Student: What surface does this minibinder cover? The target is a MoaD/ThiS family protein from Actinomycetes, and the binder has 75 residues.

Target: MTVTVQVPHGMAWCTGGRRVVDGEGATVGELWAHLAAAYPELMWRLSTEAGEPSRWIRVALDGQKVAQQDVPRASLAGVTIVAITVMEAAPAAAPMGSRNPF

Starting binder: NPVTDEDLYRLYRELAELAGRSDSPQVTMAKDFMRRILRPAVRRLEAGEEFTAAELEILYSRIKHTKEFVEEALQ

Folding the sequences together gives this model.
Amino acid sequence: MTVTVQVPHGMAWCTGGRRVVDGEGATVGELWAHLAAAYPELMWRLSTEAGEPSRWIRVALDGQKVAQQDVPRASLAGVTIVAITVMEAAPAAAPMGSRNPF
Amino acid sequence: NPVTDEDLYRLYRELAELAGRSDSPQVTMAKDFMRRILRPAVRRLEAGEEFTAAELEILYSRIKHTKEFVEEALQ
Repeated sequence: MTVTVQVPHGMAWCTGGRRVVDGEGATVGELWAHLAAAYPELMWRLSTEAGEPSRWIRVALDGQKVAQQDVPRASLAGVTIVAITVMEAAPAAAPMGSRNPF
Repeated sequence: NPVTDEDLYRLYRELAELAGRSDSPQVTMAKDFMRRILRPAVRRLEAGEEFTAAELEILYSRIKHTKEFVEEALQ
């Protein structure tokens, strides 16, 4: 399924200056994989190390917010627009720290 | 005007200082990107790995755009 993806404010430089790009997938998780191949600079910022959607973003499908835990499996059937935004407040849980091995 | 290692290190230090000013979601995302992508590349350069001019320009550009993103988030 082809959808229109609205990238977060301040990240259009990752996609050639466009806030809007095309993407493909049956679910948001598949869309993430498609976008990671097409726009690696963008998706390095929007994904965890494991390639899943970042916990700092919100996904809306045709204006309807997706619950954070449901995001990777959310269906894109019948969806025209996927909007990606950065959340306004940090999640309550903090990660346990260790050094990045990279 | 080719990018030098020193230009890159200075820019990265500037980015790191700015990113340290905030725990907002935007800046936290930038810090995660810095930790996962930028810092390993900077460490390879510091350890003496030879980067081509093109590789330096790409890394510099990533640092520069990340810095701009953080600057906007701090306003």

Tutor: It covers a patch of mixed character. The target offers tryptophans W13, W44 and W56, nonpolar M11, I57 and V86, and charged E41, R45 and E49, and the binder lays its second and third helices across them. Nothing here has been measured: the structures and all changes in binding are computed predictions. Each mutant is made from, and compared with, the best design so far, the incumbent.

Student: What does H65I, in the binder's third helix, do?

Tutor: The mutant is predicted to bind far worse. H65 rests against the target's W13, whereas with isoleucine the binder cannot be placed reliably. A flat ring may suit that tryptophan better than a branched aliphatic group does.

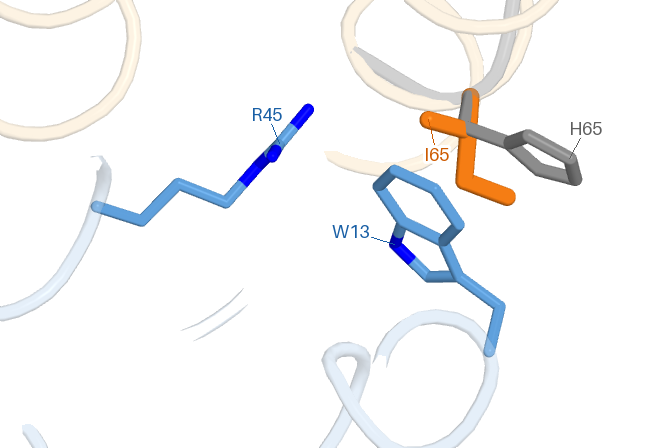
H65I near the target's W13 and R45, with the old side chain gray, the new one orange and target residues blue. Dashes in these pictures mark polar contacts in a single prediction; the text goes by what most predictions agree on, which may be fewer bonds.

Student: And R36H, in the second helix?

Tutor: Predicted affinity is much lower. R36 hydrogen-bonds to the target's backbone at W44 and S47 and lies against its E49. The histidine mutant has no dependable bound structure; perhaps the shorter, stiffer side chain cannot reach that surface.

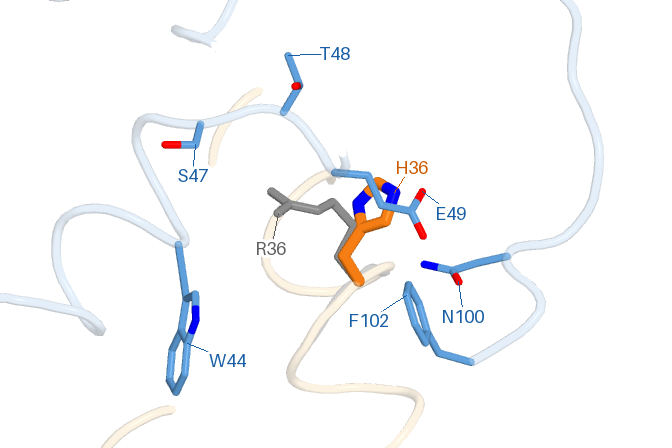
R36H beside the target's W44, S47, T48 and E49.

Student: What about R36M at the same position?

Tutor: That is a better predicted binder, and it becomes the incumbent. Methionine gives up the backbone hydrogen bonds but stays against the target's E49, while the binder's P25 gains a contact with the target's W56. Taking all three residues together, I infer that a long, flexible side chain matters more here than charge or hydrogen bonding.

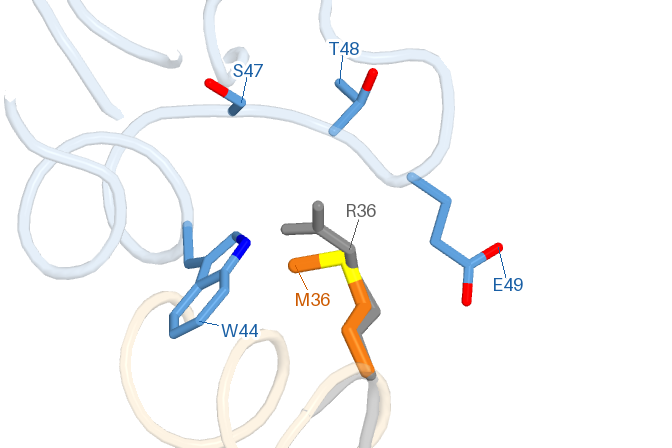
R36M beside the target's W44, S47, T48 and E49.

Student: How do M34L in the second helix and R62K in the third fare together?

Tutor: The modelled interaction gets far weaker, with no trustworthy arrangement of the complex. In the incumbent, M34 touches the target's F102, and R62 lies on the target's W44 and forms a salt bridge with its E41. Lysine keeps the charge but lacks arginine's flat guanidinium group, and leucine adds a branch. Either change could be responsible.

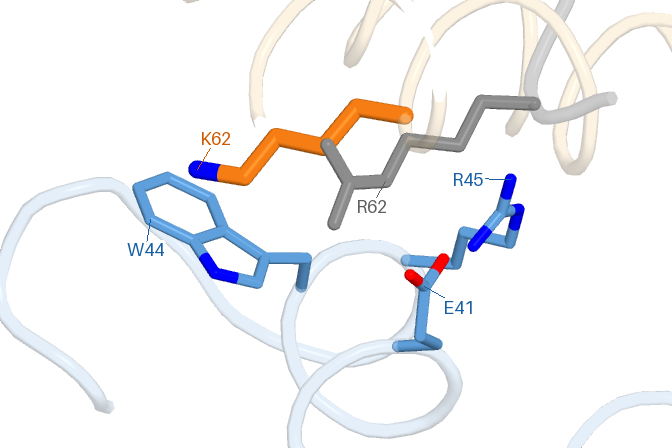
R62K with the target's E41, W44 and R45.

Student: What happens with D23I, in a binder loop, plus T66Q in the third helix?

Tutor: This mutant is a much poorer predicted binder, and its position on the target is uncertain. D23 only grazes the target's S98, whereas T66 hydrogen-bonds to the target's R45. Glutamine may be too long for that bond, or isoleucine may disturb the loop; the pair cannot tell us which.

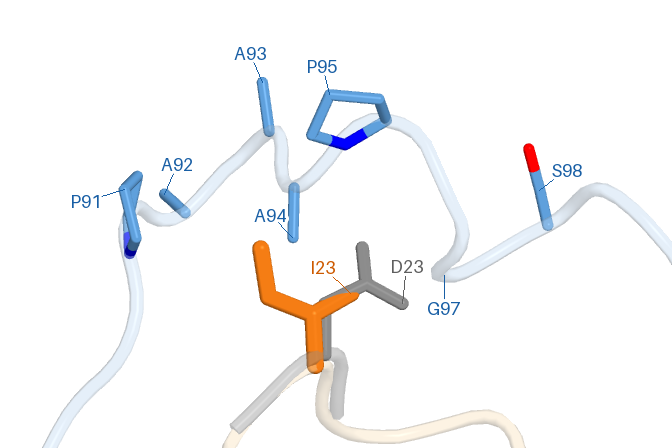
D23I near the target's P91 to P95, G97 and S98.

Student: Suppose the only mutation is M34F?

Tutor: It is predicted to bind far worse. Methionine meets F102, the target's last residue, and although two aromatic rings can pack well, no convincing complex emerges with phenylalanine. The rigid ring may not fit where methionine can bend.

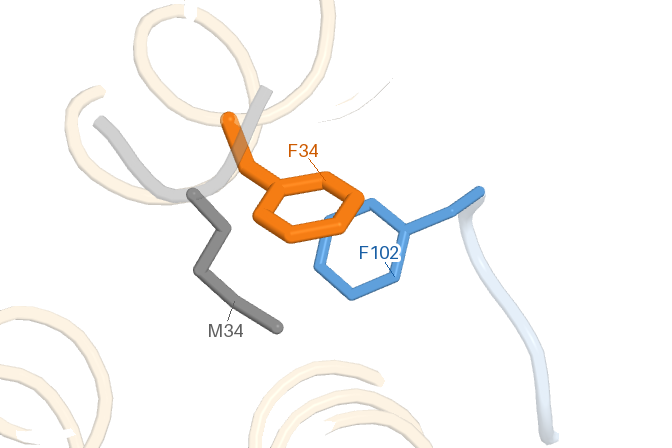
M34F next to the target's F102.

Student: How does H65I behave now that the binder carries M36?

Tutor: Predicted affinity is again much lower. Replacing the histidine that lies on the target's W13 leaves no reliable binding mode, so the preference holds with either arginine or methionine at binder position 36.

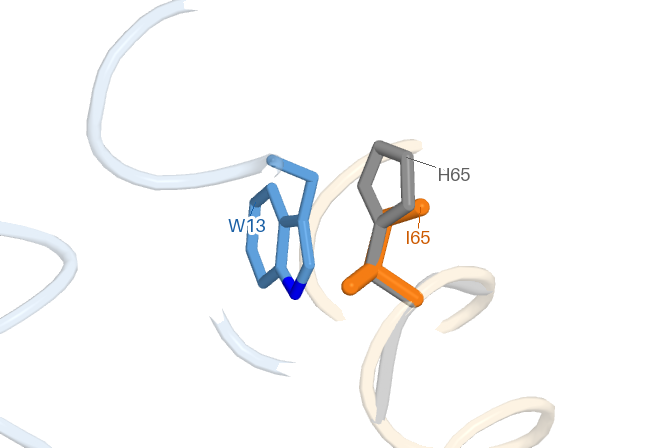
H65I next to the target's W13.

Student: What does D32N do in the second helix?

Tutor: It makes the modelled interaction far weaker. D32 merely brushes the target's W56, yet the similarly sized asparagine leaves the binder without a settled placement. That faint contact does not explain so large an effect.

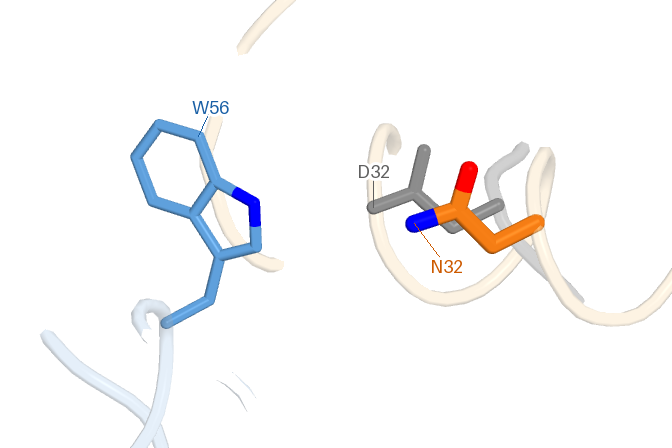
D32N next to the target's W56.

Student: And Q26N, also in the second helix, combined with R62K?

Tutor: The combination is predicted to bind much worse, and its contacts cannot be read with confidence. Q26 lies on the target's V86, which the shorter asparagine might miss, and R62 pairs with the target's E41. Both mutants containing R62K fare badly, which casts suspicion on lysine, but neither isolates it.

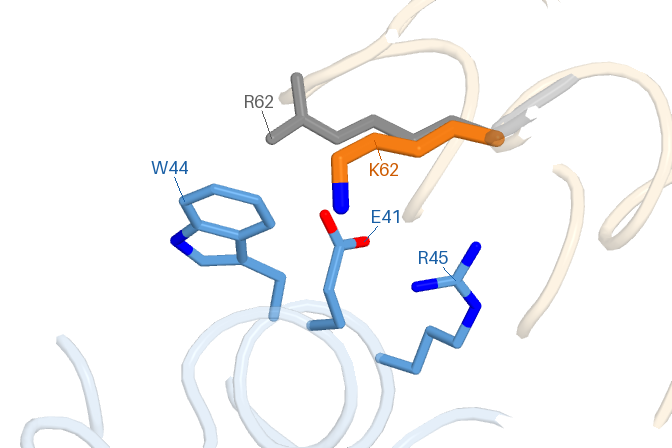
R62K near the target's E41, W44 and R45.

Student: What comes of T28M, in the second helix?

Tutor: Predicted affinity is far higher, and this mutant, carrying M28 and M36, is the new incumbent. Both threonine and methionine touch the target's W56, but the longer side chain plausibly covers the ring better. Its neighbours adjust too: the binder's D32 now hydrogen-bonds to W56, and its M29 trades the target's I57 for the target's M11.

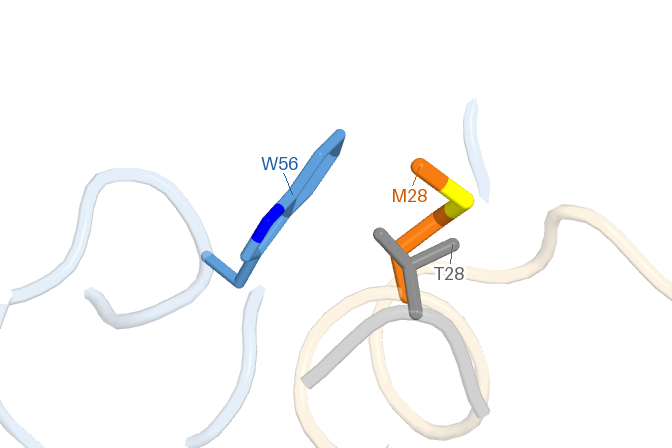
T28M next to the target's W56.

Student: How does R62F do by itself?

Tutor: It gives a far poorer predicted binder, with no credible docked structure. Phenylalanine could in principle lie on the target's W44 as arginine does, but it cannot form the salt bridge to the target's E41. That suggests the charge pairing matters.

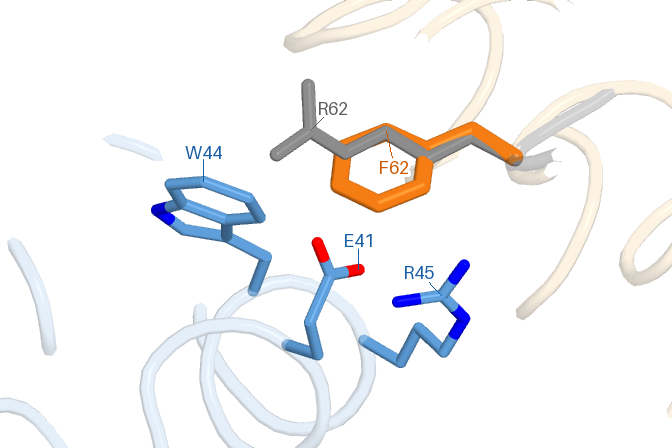
R62F with the target's E41, W44 and R45.

Student: What about two second-helix mutations, M29L and I37N?

Tutor: Predicted affinity is about the same, so the incumbent stays. Like methionine, L29 touches the target's W56 and V86, though it contacts I57 there in place of M11. I37 sits against the target's W44, which N37 hardly reaches. Both mutations may be neutral, or a gain may cancel a loss.

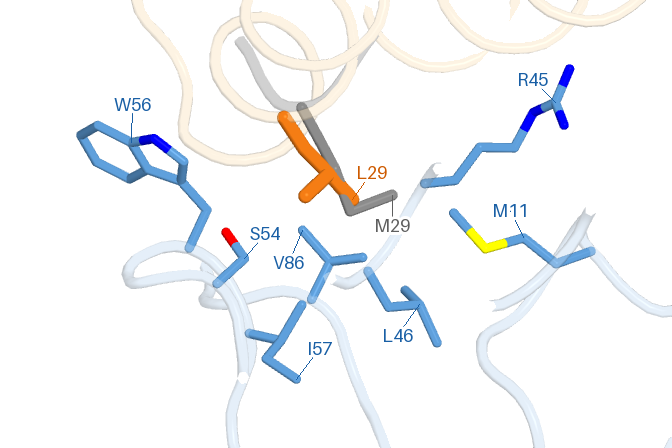
M29L among the target's M11, W56, I57 and V86.

Student: And F33D, in the same helix?

Tutor: The modelled interaction gets much weaker. F33 lies against the target's W44 and R45. Aspartate forms a salt bridge with R45 but loses that packing, and the binder shifts. Its R62 ends up near the like-charged R45, and its P25, R35 and M36 lose contacts with the target's E88, E49 and T48, respectively. A new salt bridge apparently cannot replace the ring.

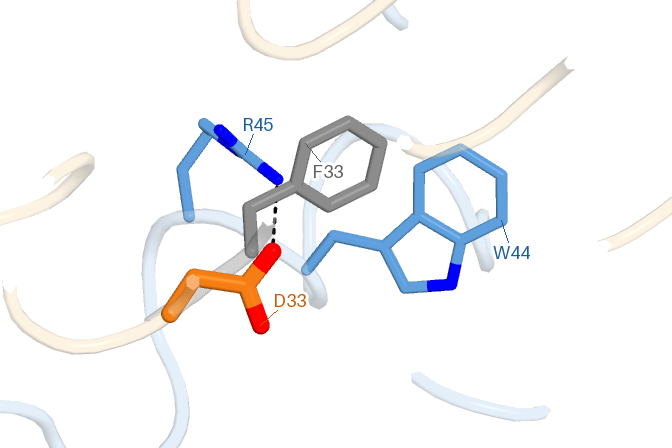
F33D beside the target's W44 and R45.

Student: What is the effect of M29D?

Tutor: The mutant is predicted to bind far worse and has no well-defined place on the target. M29 nestles among the target's M11, W56 and V86. Burying a short, charged group among those nonpolar side chains probably costs it its water without supplying a partner.

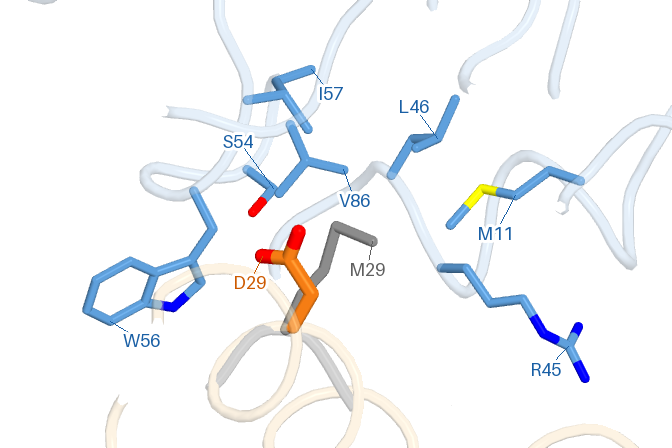
M29D among the target's M11, W56, I57 and V86.

Student: What if M29L is paired with F33Y?

Tutor: That mutant is predicted to bind better, and both mutations join the incumbent. L29 again exchanges the target's M11 for I57 while keeping W56 and V86. Y33 preserves the ring's packing on the target's W44 and R45 and adds a hydrogen bond to R45. The binder's T66 also bonds to R45, and its R62 gains a backbone hydrogen bond with that residue while leaving W44. Tyrosine's hydroxyl is an appealing explanation, but neither mutation appears alone, so the credit belongs to the pair.

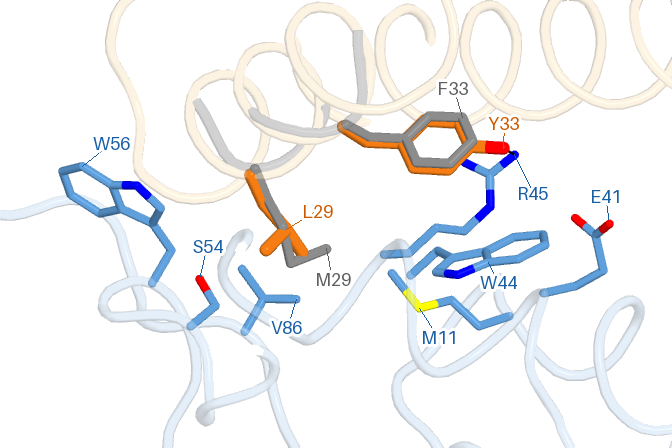
M29L and F33Y with the target's M11, W44, R45, W56 and V86.

Student: What does E72R do, near the end of the third helix?

Tutor: The modelled interaction is essentially unchanged, and the incumbent keeps E72. Glutamate hydrogen-bonds to the target's H9, whereas arginine just skims its G10. Since even a charge reversal is tolerated, that bond seems to contribute little.

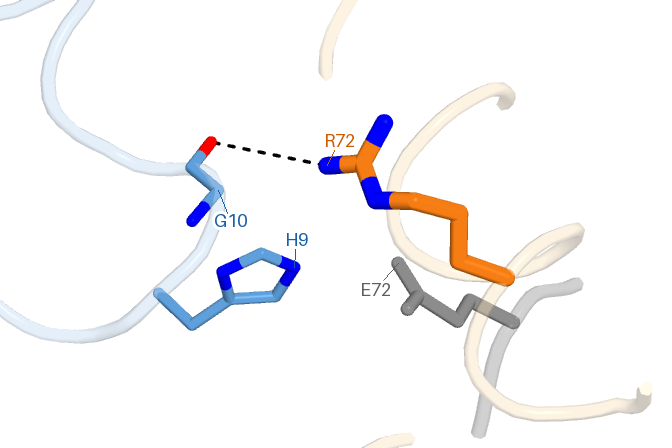
E72R near the target's H9 and G10.

Student: And M28E, back in the second helix?

Tutor: It is predicted to bind about as well, so M28 stays. Glutamate lies on the target's W56 as methionine does. This refines our reading of T28M: the advantage over threonine may come from a longer side chain with no branch near the backbone, which also suits a helix, more than from a nonpolar tip.

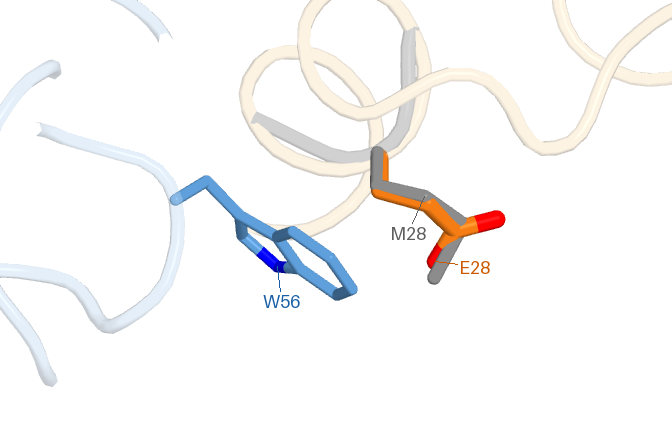
M28E next to the target's W56.

Student: How does Y33D fare?

Tutor: Predicted affinity is far lower, and no bound arrangement is dependable. The mutation removes the ring that rests on the target's W44 and R45, along with the hydroxyl available to R45. As with F33D, aspartate seems too small and polar for this spot.

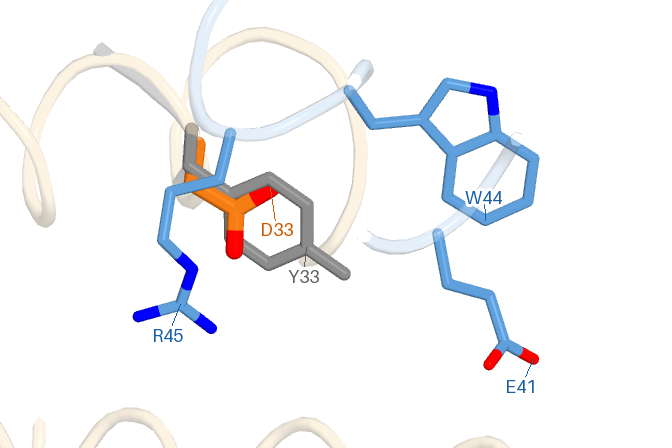
Y33D with the target's E41, W44 and R45.

Student: What about Y33M?

Tutor: It too is a much poorer predicted binder. Methionine still touches the target's W44 and R45 but lacks tyrosine's hydrogen bond. The binder's L29 loses the target's I57, and its R62, though back on W44, loses its packing on the target's E41 and the backbone bond with R45. Nonpolar contact alone appears insufficient; a ring may help hold the neighbouring residues in place.

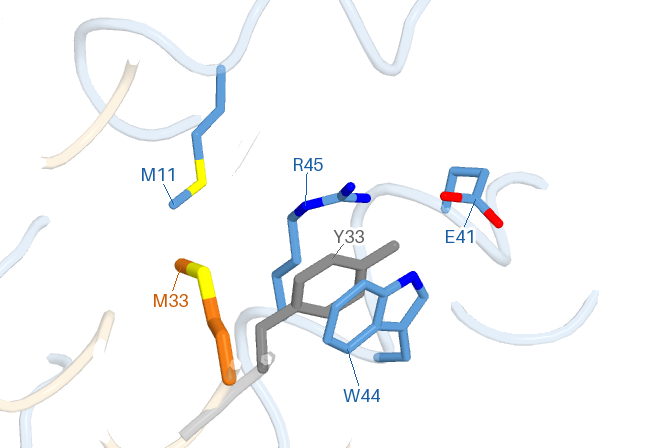
Y33M with the target's M11, E41, W44 and R45.

Student: Which design comes out best overall?

Tutor: The incumbent carrying T28M, M29L, F33Y and R36M. It is predicted to bind far better than the starting binder, and its interface is modelled with confidence.

Final binder: NPVTDEDLYRLYRELAELAGRSDSPQVMLAKDYMRMILRPAVRRLEAGEEFTAAELEILYSRIKHTKEFVEEALQ

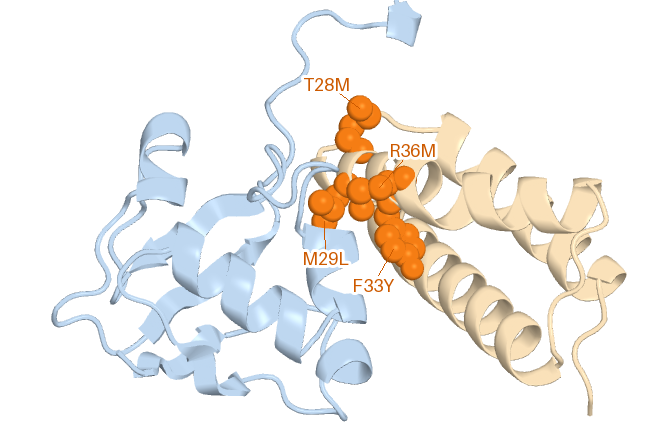
The whole final complex, with the target pale blue, the binder pale orange and the side chains that differ from the start as orange spheres.

Student: So what does this target want from a binder?

Tutor: On the binder's second helix, the predictions favor an aromatic ring at 33 against the target's W44 and R45, and a nonpolar residue at 29 among the target's W56, I57 and V86. Tyrosine with leucine is the best pairing seen. They also favor long, flexible side chains at 28, where methionine or glutamate meets the target's W56, and at 36, where methionine meets its T48 and E49.

On the third helix, they favor arginine at 62, paired with the target's E41, and histidine at 65, against its W13. Binder position 72 looks tolerant. Keeping the binder's D32 and M34 is prudent, while the evidence for its D23, Q26 and T66 comes only from double mutants.

The changes to avoid, by these predictions, are aspartate at binder position 29 or 33, methionine at 33, asparagine at 32, histidine at 36, isoleucine at 65, and phenylalanine at 34 or 62.